# Mutations in a minibinder against a bacterial SCP2 sterol-binding domain-containing protein

The target was a bacterial SCP2 sterol-binding domain-containing protein.

Target sequence: MTTCIYPMPEWLEESKKLYDSTFEKKLKKISGHYAYQIKAEPAWGIDKDLFQCAIMDVGKLIELKFYTEEEAQKDADFIMAASAPVWKNILTKADKFVAAFMARRIKLGKGNPVKALALGPYAGTMVESLTQVELVFPDDLSPEELEKFKVSFAEYREKAGV

Starting binder sequence: GARRRRYRLRFNFEEGGQEIEIEVDFDEEEEDNFDVILKIARKFRRRGVSFRSFFRVMIRYLKKVTGDEDFEESDDFEDFAEELRPLFERVDA

The two are predicted to dock like this:
């Protein structure tokens, strides 16, 4: 099993590689451009917001990568925003997407909120598709590992322009 | 950007042998996801609608809006229902 440090780009790259026909079948009713906005969490090395974007076409995962804010605002059908700890709770199944959505821990920055709720019956499968790798989160790293991660992730963000 | 949409949601259904119509107005850009869902749930509760009927009507509406006729077949369908139940049950009429 591949181990990734959230939210390094390899997490998305490996998740896309591991996205197989089982997910395609279960999510075949899902089409659209979905942005998951990760709000800045400086203690975790996330110095400004990130926009994790997925393009789905009849259950096929066409694209899964970080966009700029401008790209996400232009192209996404939905922008769902939450802090990194909130996304961690969802990715670790300590919290559920619909529960977080209804409690305002996830806020809708773009899109119709009732239509966004329609993702609810598929939310668990979507989370599973992103956790086929082992995720290690920055707040669980040693201080030495955390500093190394912060340097690497900052270099990635600068090079990618995100 | 400019505001794109104001919505009126209209739900027609039968509860206890009576036909019920519930209308909810909202502005997509001015109300967050909690406010809209809470507003819907509150209107249903104030009409004495059970959670079972509320959930059935919501699913019917979501099917219409999305074109997805198979929500009930999703792996997370029952979890979805159970996540909404506490919200509905705690909303005072």

All structures were computed models, and all binding outcomes were predicted from them rather than measured.

## Y7S/L87I/E89R

Y7S/L87I/E89R left the modelled interface essentially unchanged, and the starting design was retained. In binder helix 4, I87 lay against target M102 as leucine had, while position 89 formed no stable contact with either charge. Y7S, in the binder's first strand, removed only a glancing contact with target N112.

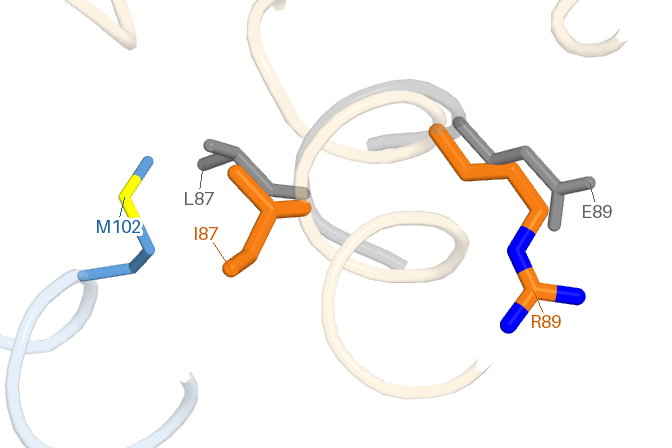
L87I and E89R with target M102, showing old side chains in gray, new ones in orange and the target in blue. Throughout, dashed lines are the polar contacts of just the one model drawn; some don't hold up in repeat predictions, and the text doesn't count them.

## E31I

With E31I, the modelled interface improved, and the variant became the best design so far. The glutamate in binder helix 1 had no stable target contact, whereas isoleucine grazed target P113. Binder F34 also gained contact with target F101, although binder L84 lost target M102. So light a touch by I31 hardly explained the gain, which may have come from a shift in nearby packing.

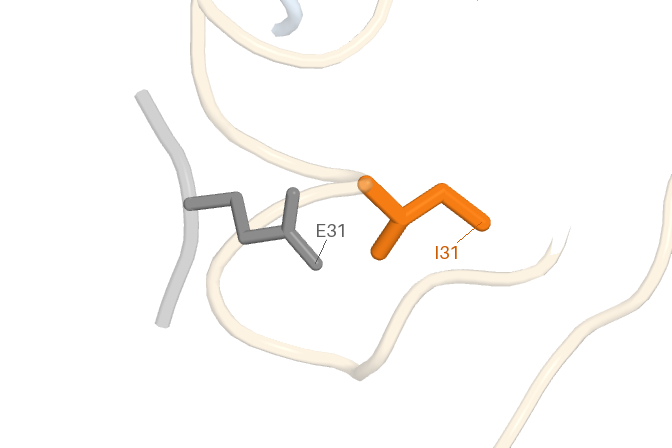
E31I, with the old binder laid onto the new pose and no target residue near enough to draw.

## I31V/D35T/L62Q

I31V/D35T/L62Q was far less likely to bind, by the model, and was discarded. No reliable pose emerged. Previously, D35 in binder helix 2 had formed a salt bridge with target R104, and L62 in helix 3 had rested against target V114 and A118. Removing the charge or placing a polar amide on that nonpolar patch could each have been costly.

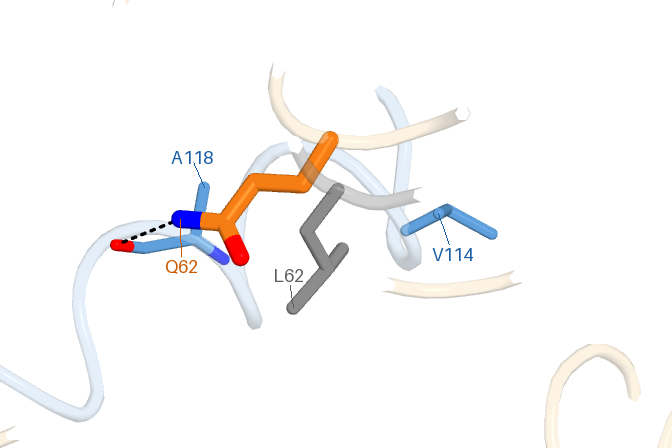
L62Q with target V114 and A118.

## L38I/L87V

L38I/L87V was expected to help binding and was carried forward. In binder helix 2, L38 had only brushed target M102 and R104, but I38 settled against M102. The smaller V87 still reached the same methionine from helix 4, and binder L84 gained contact with target V98. The β-branched side chains may have fitted better around the methionine, though their contributions were not separated.

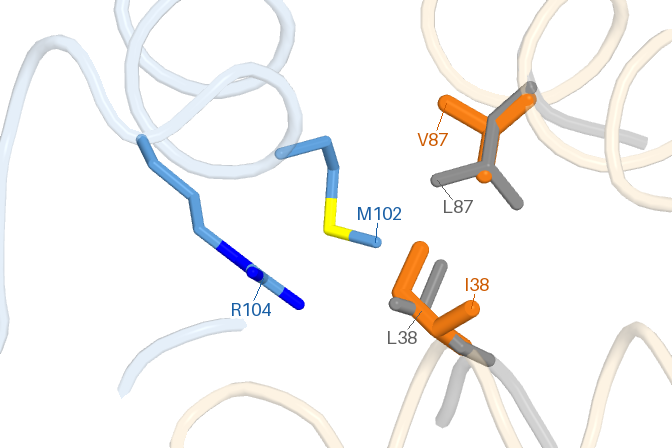
L38I and L87V with target M102 and R104.

## F71R/E83Y

After F71R/E83Y, the modelled interface deteriorated sharply, and neither mutation was kept. The binder could not be placed with confidence. In the best design so far, binder loop residue F71 covered target A118, P121 and Y122. E83, in helix 4, lay against target K96 and V98 and hydrogen-bonded to the backbone of V98 and A99. Arginine probably suited the nonpolar patch poorly, and a bulky tyrosine was unlikely to reproduce the glutamate's bonds.

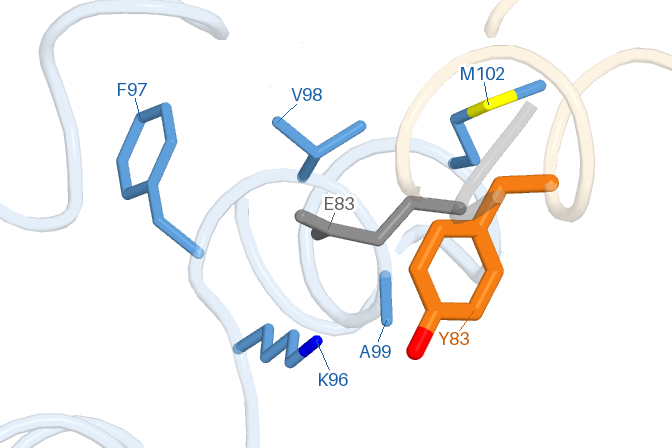
E83Y with target K96, F97, V98, A99 and M102.

## F34L/F71Y/E83T

F34L/F71Y/E83T was expected to hurt binding greatly and was set aside. In binder helix 2, L34 preserved the phenylalanine's contacts with target F101, M102 and R104. Binder Y71 kept its neighbours and added a hydrogen bond to the backbone of target A118. T83 touched target V98 and A99 but no longer bonded to their backbone or reached K96, and binder L84 lost target V98. These losses along helix 4, or the smaller side chain at position 34, were plausible causes.

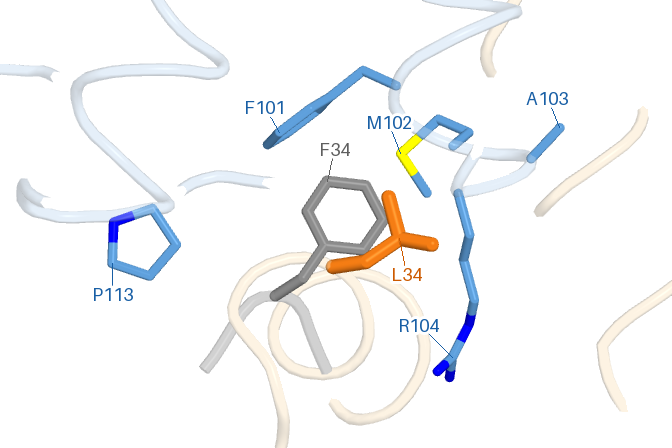
F34L with target F101, M102, R104 and P113.

## F34V/F71Y/E83M

By the model, F34V/F71Y/E83M was less likely to bind than the best design so far, which stayed in place. Binder V34 held target M102 and R104 but lost F101, while Y71 again bonded to the backbone of target A118. M83 contacted target V98 and A99 without the glutamate's hydrogen bonds, a loss shared with T83 that may have contributed.

Elsewhere, binder N33, T66 and F77 gained contacts with target F101, A118 and P121, respectively, which perhaps limited the damage. Binder I37 and L62 lost target V114, and binder D70 no longer lay against target K29.

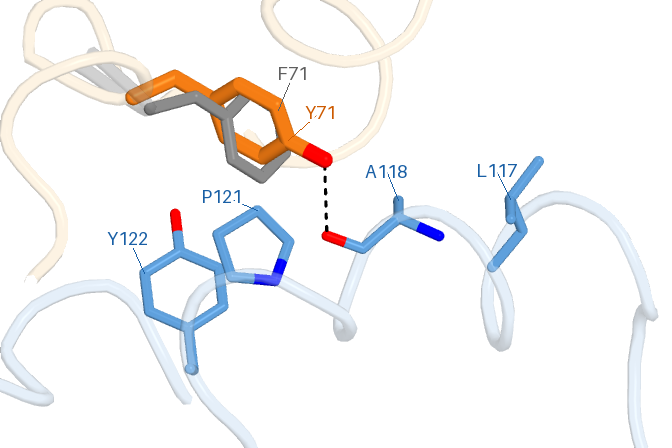
F71Y with target L117, A118, P121 and Y122.

## L62M/D75E/E83D/L84V

L62M/D75E/E83D/L84V caused a large deterioration of the modelled interface and was not adopted. Binder M62 added target L117 to the leucine's contacts, and loop residue E75 maintained the salt bridge with target K26. In helix 4, the shorter D83 formed a salt bridge with target K96 but lost the backbone bonds to target V98 and A99, and V84 scarcely reached V98.

Binder D79 also lost its salt bridge with target K96, and binder D76 its backbone hydrogen bond with target P121. Shortening the helix 4 side chains may have unsettled both the helix and the preceding loop.

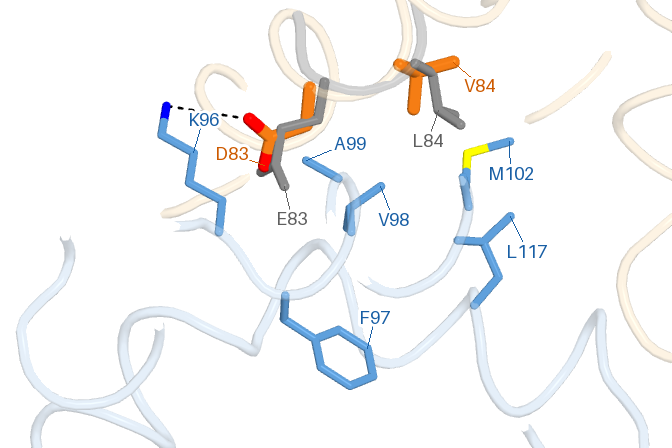
E83D and L84V with target K96, V98, A99, M102 and L117.

## D35E/D68K/S74I/F80W

D35E/D68K/S74I/F80W made binding much less likely in the model and was dropped. With no dependable pose, only the old contacts offered clues. In binder helix 4, F80 had fitted against target V98, L117, G120 and P121, where tryptophan may have been too large. In the loop, D68K put a positive charge where aspartate had met target K29, and S74I removed a hydroxyl that had bonded to the backbone of target P121. D35E lengthened the salt-bridge partner of target R104.

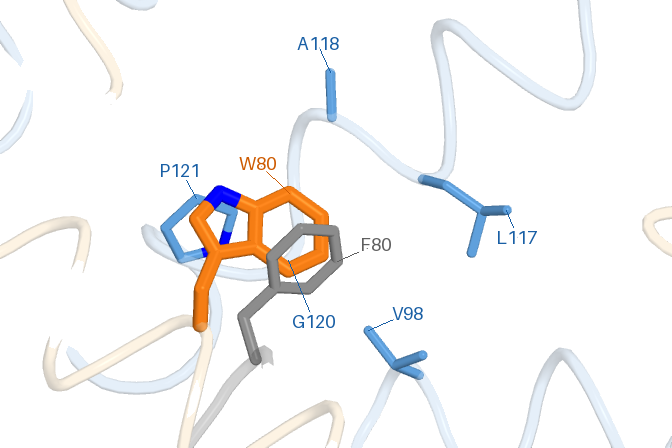
F80W with target V98, L117, A118, G120 and P121.

## D76F/L84Y

D76F/L84Y was expected to hurt binding severely and was not retained. The resulting pose was too uncertain to interpret. Binder loop residue D76 had shared a backbone hydrogen bond with target P121 and also bonded to the backbone of target G124 and T125. A phenyl ring cannot accept such bonds as a carboxylate does. Tyrosine at binder position 84 may also have crowded target V98, which the leucine had touched.

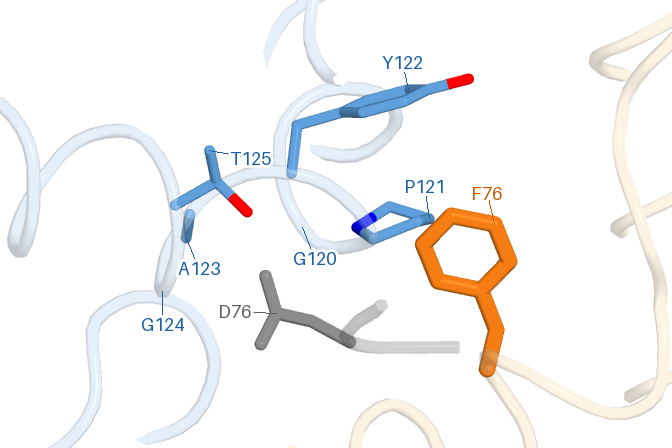
D76F with target G120 through T125, the variant laid onto the earlier design's pose.

## I37A

With I37A alone, the modelled interface deteriorated markedly, so isoleucine stayed. From binder helix 2, I37 had spanned target M102, V114 and L117, whereas alanine reached only M102. Binder L84 also lost target V98. This single mutation showed the importance of position 37 in the model, probably because a large nonpolar side chain filled the space between those target residues.

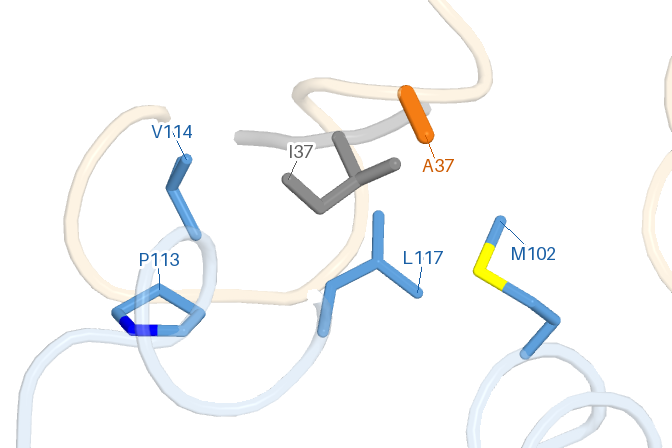
I37A with target M102, P113, V114 and L117.

## D35Y/T66L/F71Y/F80S

The D35Y/T66L/F71Y/F80S variant was far less likely to bind, by the model, and went no further. It yielded no credible arrangement of the complex. F80S replaced the ring lying against target V98, L117, G120 and P121 with a small polar group, plausibly leaving a cavity. D35Y removed the charge paired with target R104. Any effects of F71Y, or of T66L in helix 3 near target A118, could not be distinguished.

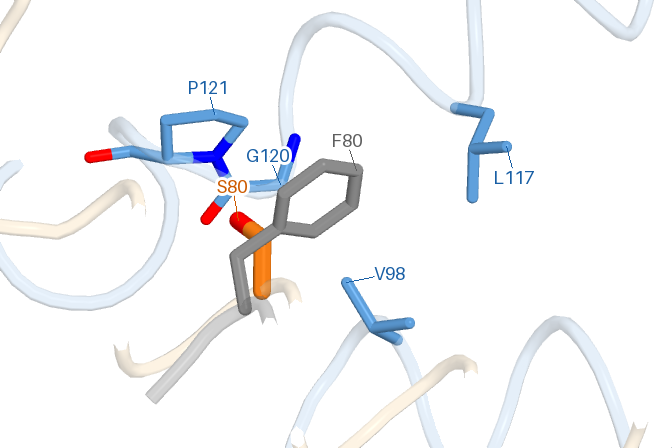
F80S with target V98, L117, G120 and P121, the variant superimposed on the earlier design's pose.

## E28V/S74A/D75P

E28V/S74A/D75P improved the modelled interface and became the best design so far. In the binder loop, A74 gave up the serine's hydrogen bond but stayed against target P121 and Y122. P75 lost the salt bridge with target K26, still touched that lysine and added target Y122. V28, in helix 1, had no stable target contact, like the glutamate before it.

Binder D68 gained a salt bridge with target K29, and binder V65 reached target V114. Binder I37 lost V114, while L62 loosened from target V114 and A118. Proline may have stiffened the loop in a favorable shape, but its effect was not isolated.

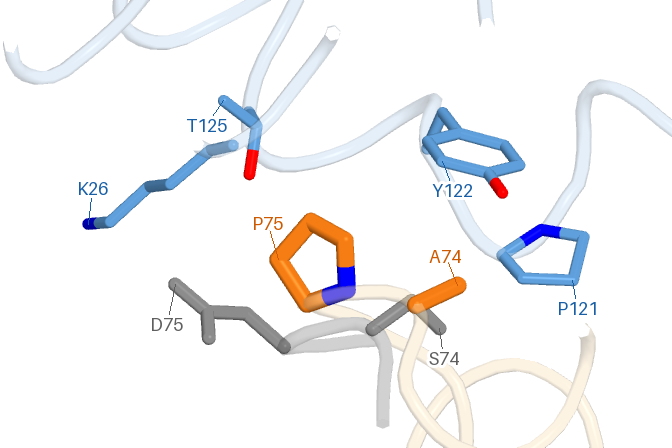
D75P and S74A with target K26, P121, Y122 and T125.

## L62M/E83Q

L62M/E83Q was expected neither to help nor to hurt appreciably, and was not carried forward. Binder M62 met target L117, where leucine had only skimmed target V114 and A118. Q83 preserved the glutamate's contacts, including the backbone bonds to target V98 and A99, and binder D79 gained a salt bridge with target K96. This suggested that reach and hydrogen bonding mattered more than charge at position 83.

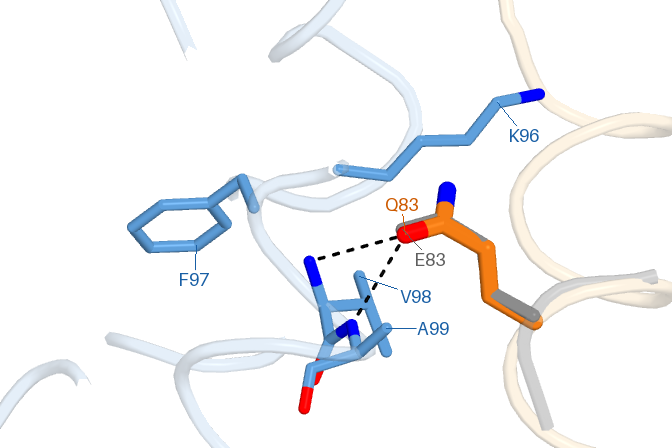
E83Q with target K96, F97, V98 and A99.

## I37R/T66L/A74Q/F77P

I37R/T66L/A74Q/F77P brought a steep deterioration of the modelled interface and was rejected. The binder's position was left unresolved. I37R introduced a charge where isoleucine had met nonpolar target M102 and L117, and A74Q enlarged a residue lying against target P121 and Y122. Binder T66 and F77 had touched the target only lightly, although proline at position 77 could have altered the start of helix 4.

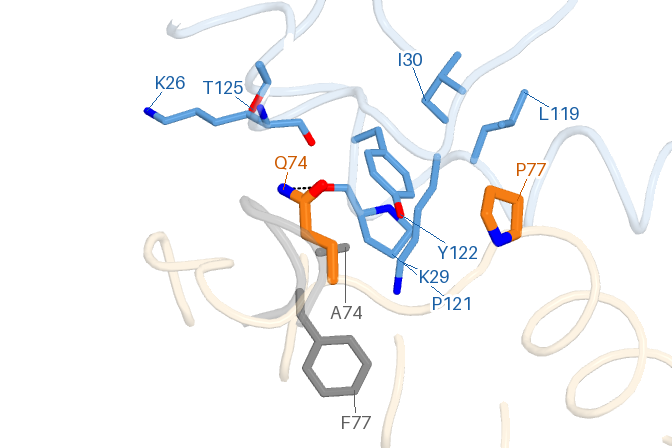
A74Q and F77P with target K26, K29, P121, Y122 and T125.

## D35E/A74M/F80V

With D35E/A74M/F80V, the model made binding much less likely, and the best design so far stood. Again no trustworthy pose was available. Valine probably could not fill the phenylalanine's place among target V98, L117, G120 and P121. Methionine may have crowded target P121 and Y122, and the longer E35 may have paired less well with target R104.

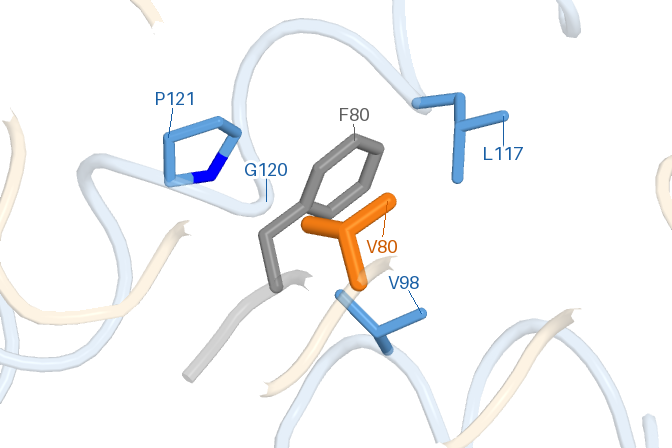
F80V with target V98, L117, G120 and P121.

## V65E/D68V/F71Y/A81K

V65E/D68V/F71Y/A81K was expected to help binding and was adopted. Binder Y71 contacted target Y122 as well as A118 and P121, the ring's partners in the preceding design. V68 remained against target K29 but lost the salt bridge and the hydrogen bond to target Y122. In helix 3, E65 kept target V114 and lost K115, while position 81 in helix 4 still had no stable contact.

Binder L62 regained target A118, binder D76 gained target Y122, and binder F34 lost target R104. Closer loop packing may have outweighed the lost polar bonds. F71Y had also appeared in poorer variants and could not be credited alone.

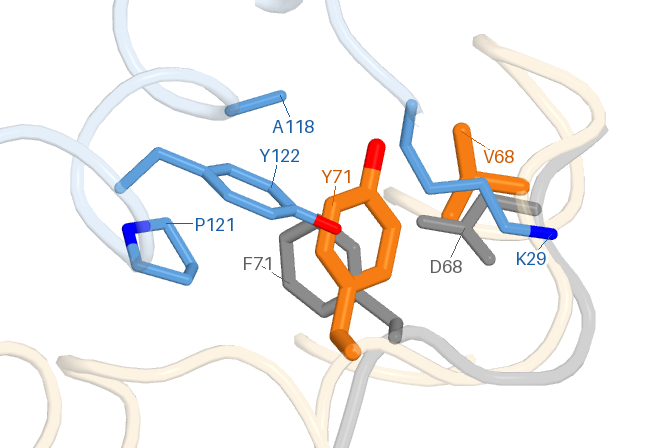
F71Y and D68V with target K29, A118, P121 and Y122.

## E28V/E31I/L38I/V65E/D68V/F71Y/S74A/D75P/A81K/L87V

Together, these retained mutations gave the best design overall. By the model, it was far more likely to bind than the starting design, and its interface was predicted with confidence.

Final binder sequence: GARRRRYRLRFNFEEGGQEIEIEVDFDVEEIDNFDVIIKIARKFRRRGVSFRSFFRVMIRYLKKETGVEDYEEAPDFEDFKEELRPVFERVDA

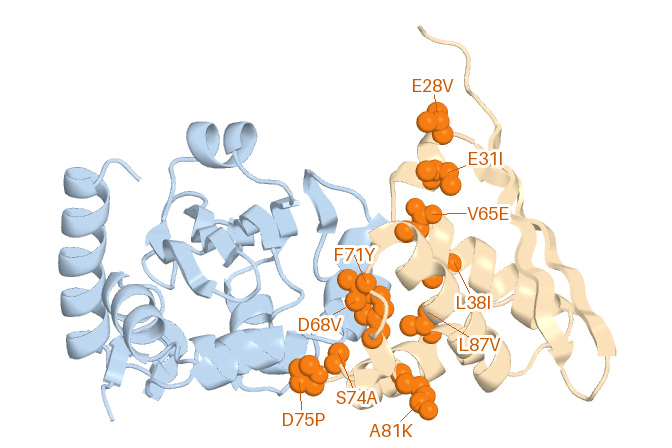
The final complex, with the target pale blue, the binder pale orange and side chains that differ from the start as orange spheres.

## What the predictions favored

The predictions favored a nonpolar core in which binder F34, I37, I38 and V87 surrounded target M102, F80 and L84 met target V98, and Y61 and L62 covered target V114. The clearest need was for a large hydrophobic side chain at position 37. Phenylalanine appeared preferable at position 80, since every variant replacing it fared far worse, though always alongside other mutations. At the edge of the interface, isoleucine was favored over glutamate at position 31.

Around target P121 and Y122, the favored binder loop had an aromatic ring at position 71, a small residue at 74 and proline at 75. Hydrogen bonds to the target backbone appeared to call for aspartate at 76 and glutamate or glutamine at 83, whereas the salt bridges from positions 68 and 75 were dispensable.

The predictions argued against shrinking binder I37. Less directly, they argued against positive charge at positions 37 and 71, bulk at 74 and 76, and short or nonpolar residues at 83. Variants replacing binder D35 also fared poorly, but each disturbed the nonpolar core too, so the value of its salt bridge with target R104 remained uncertain.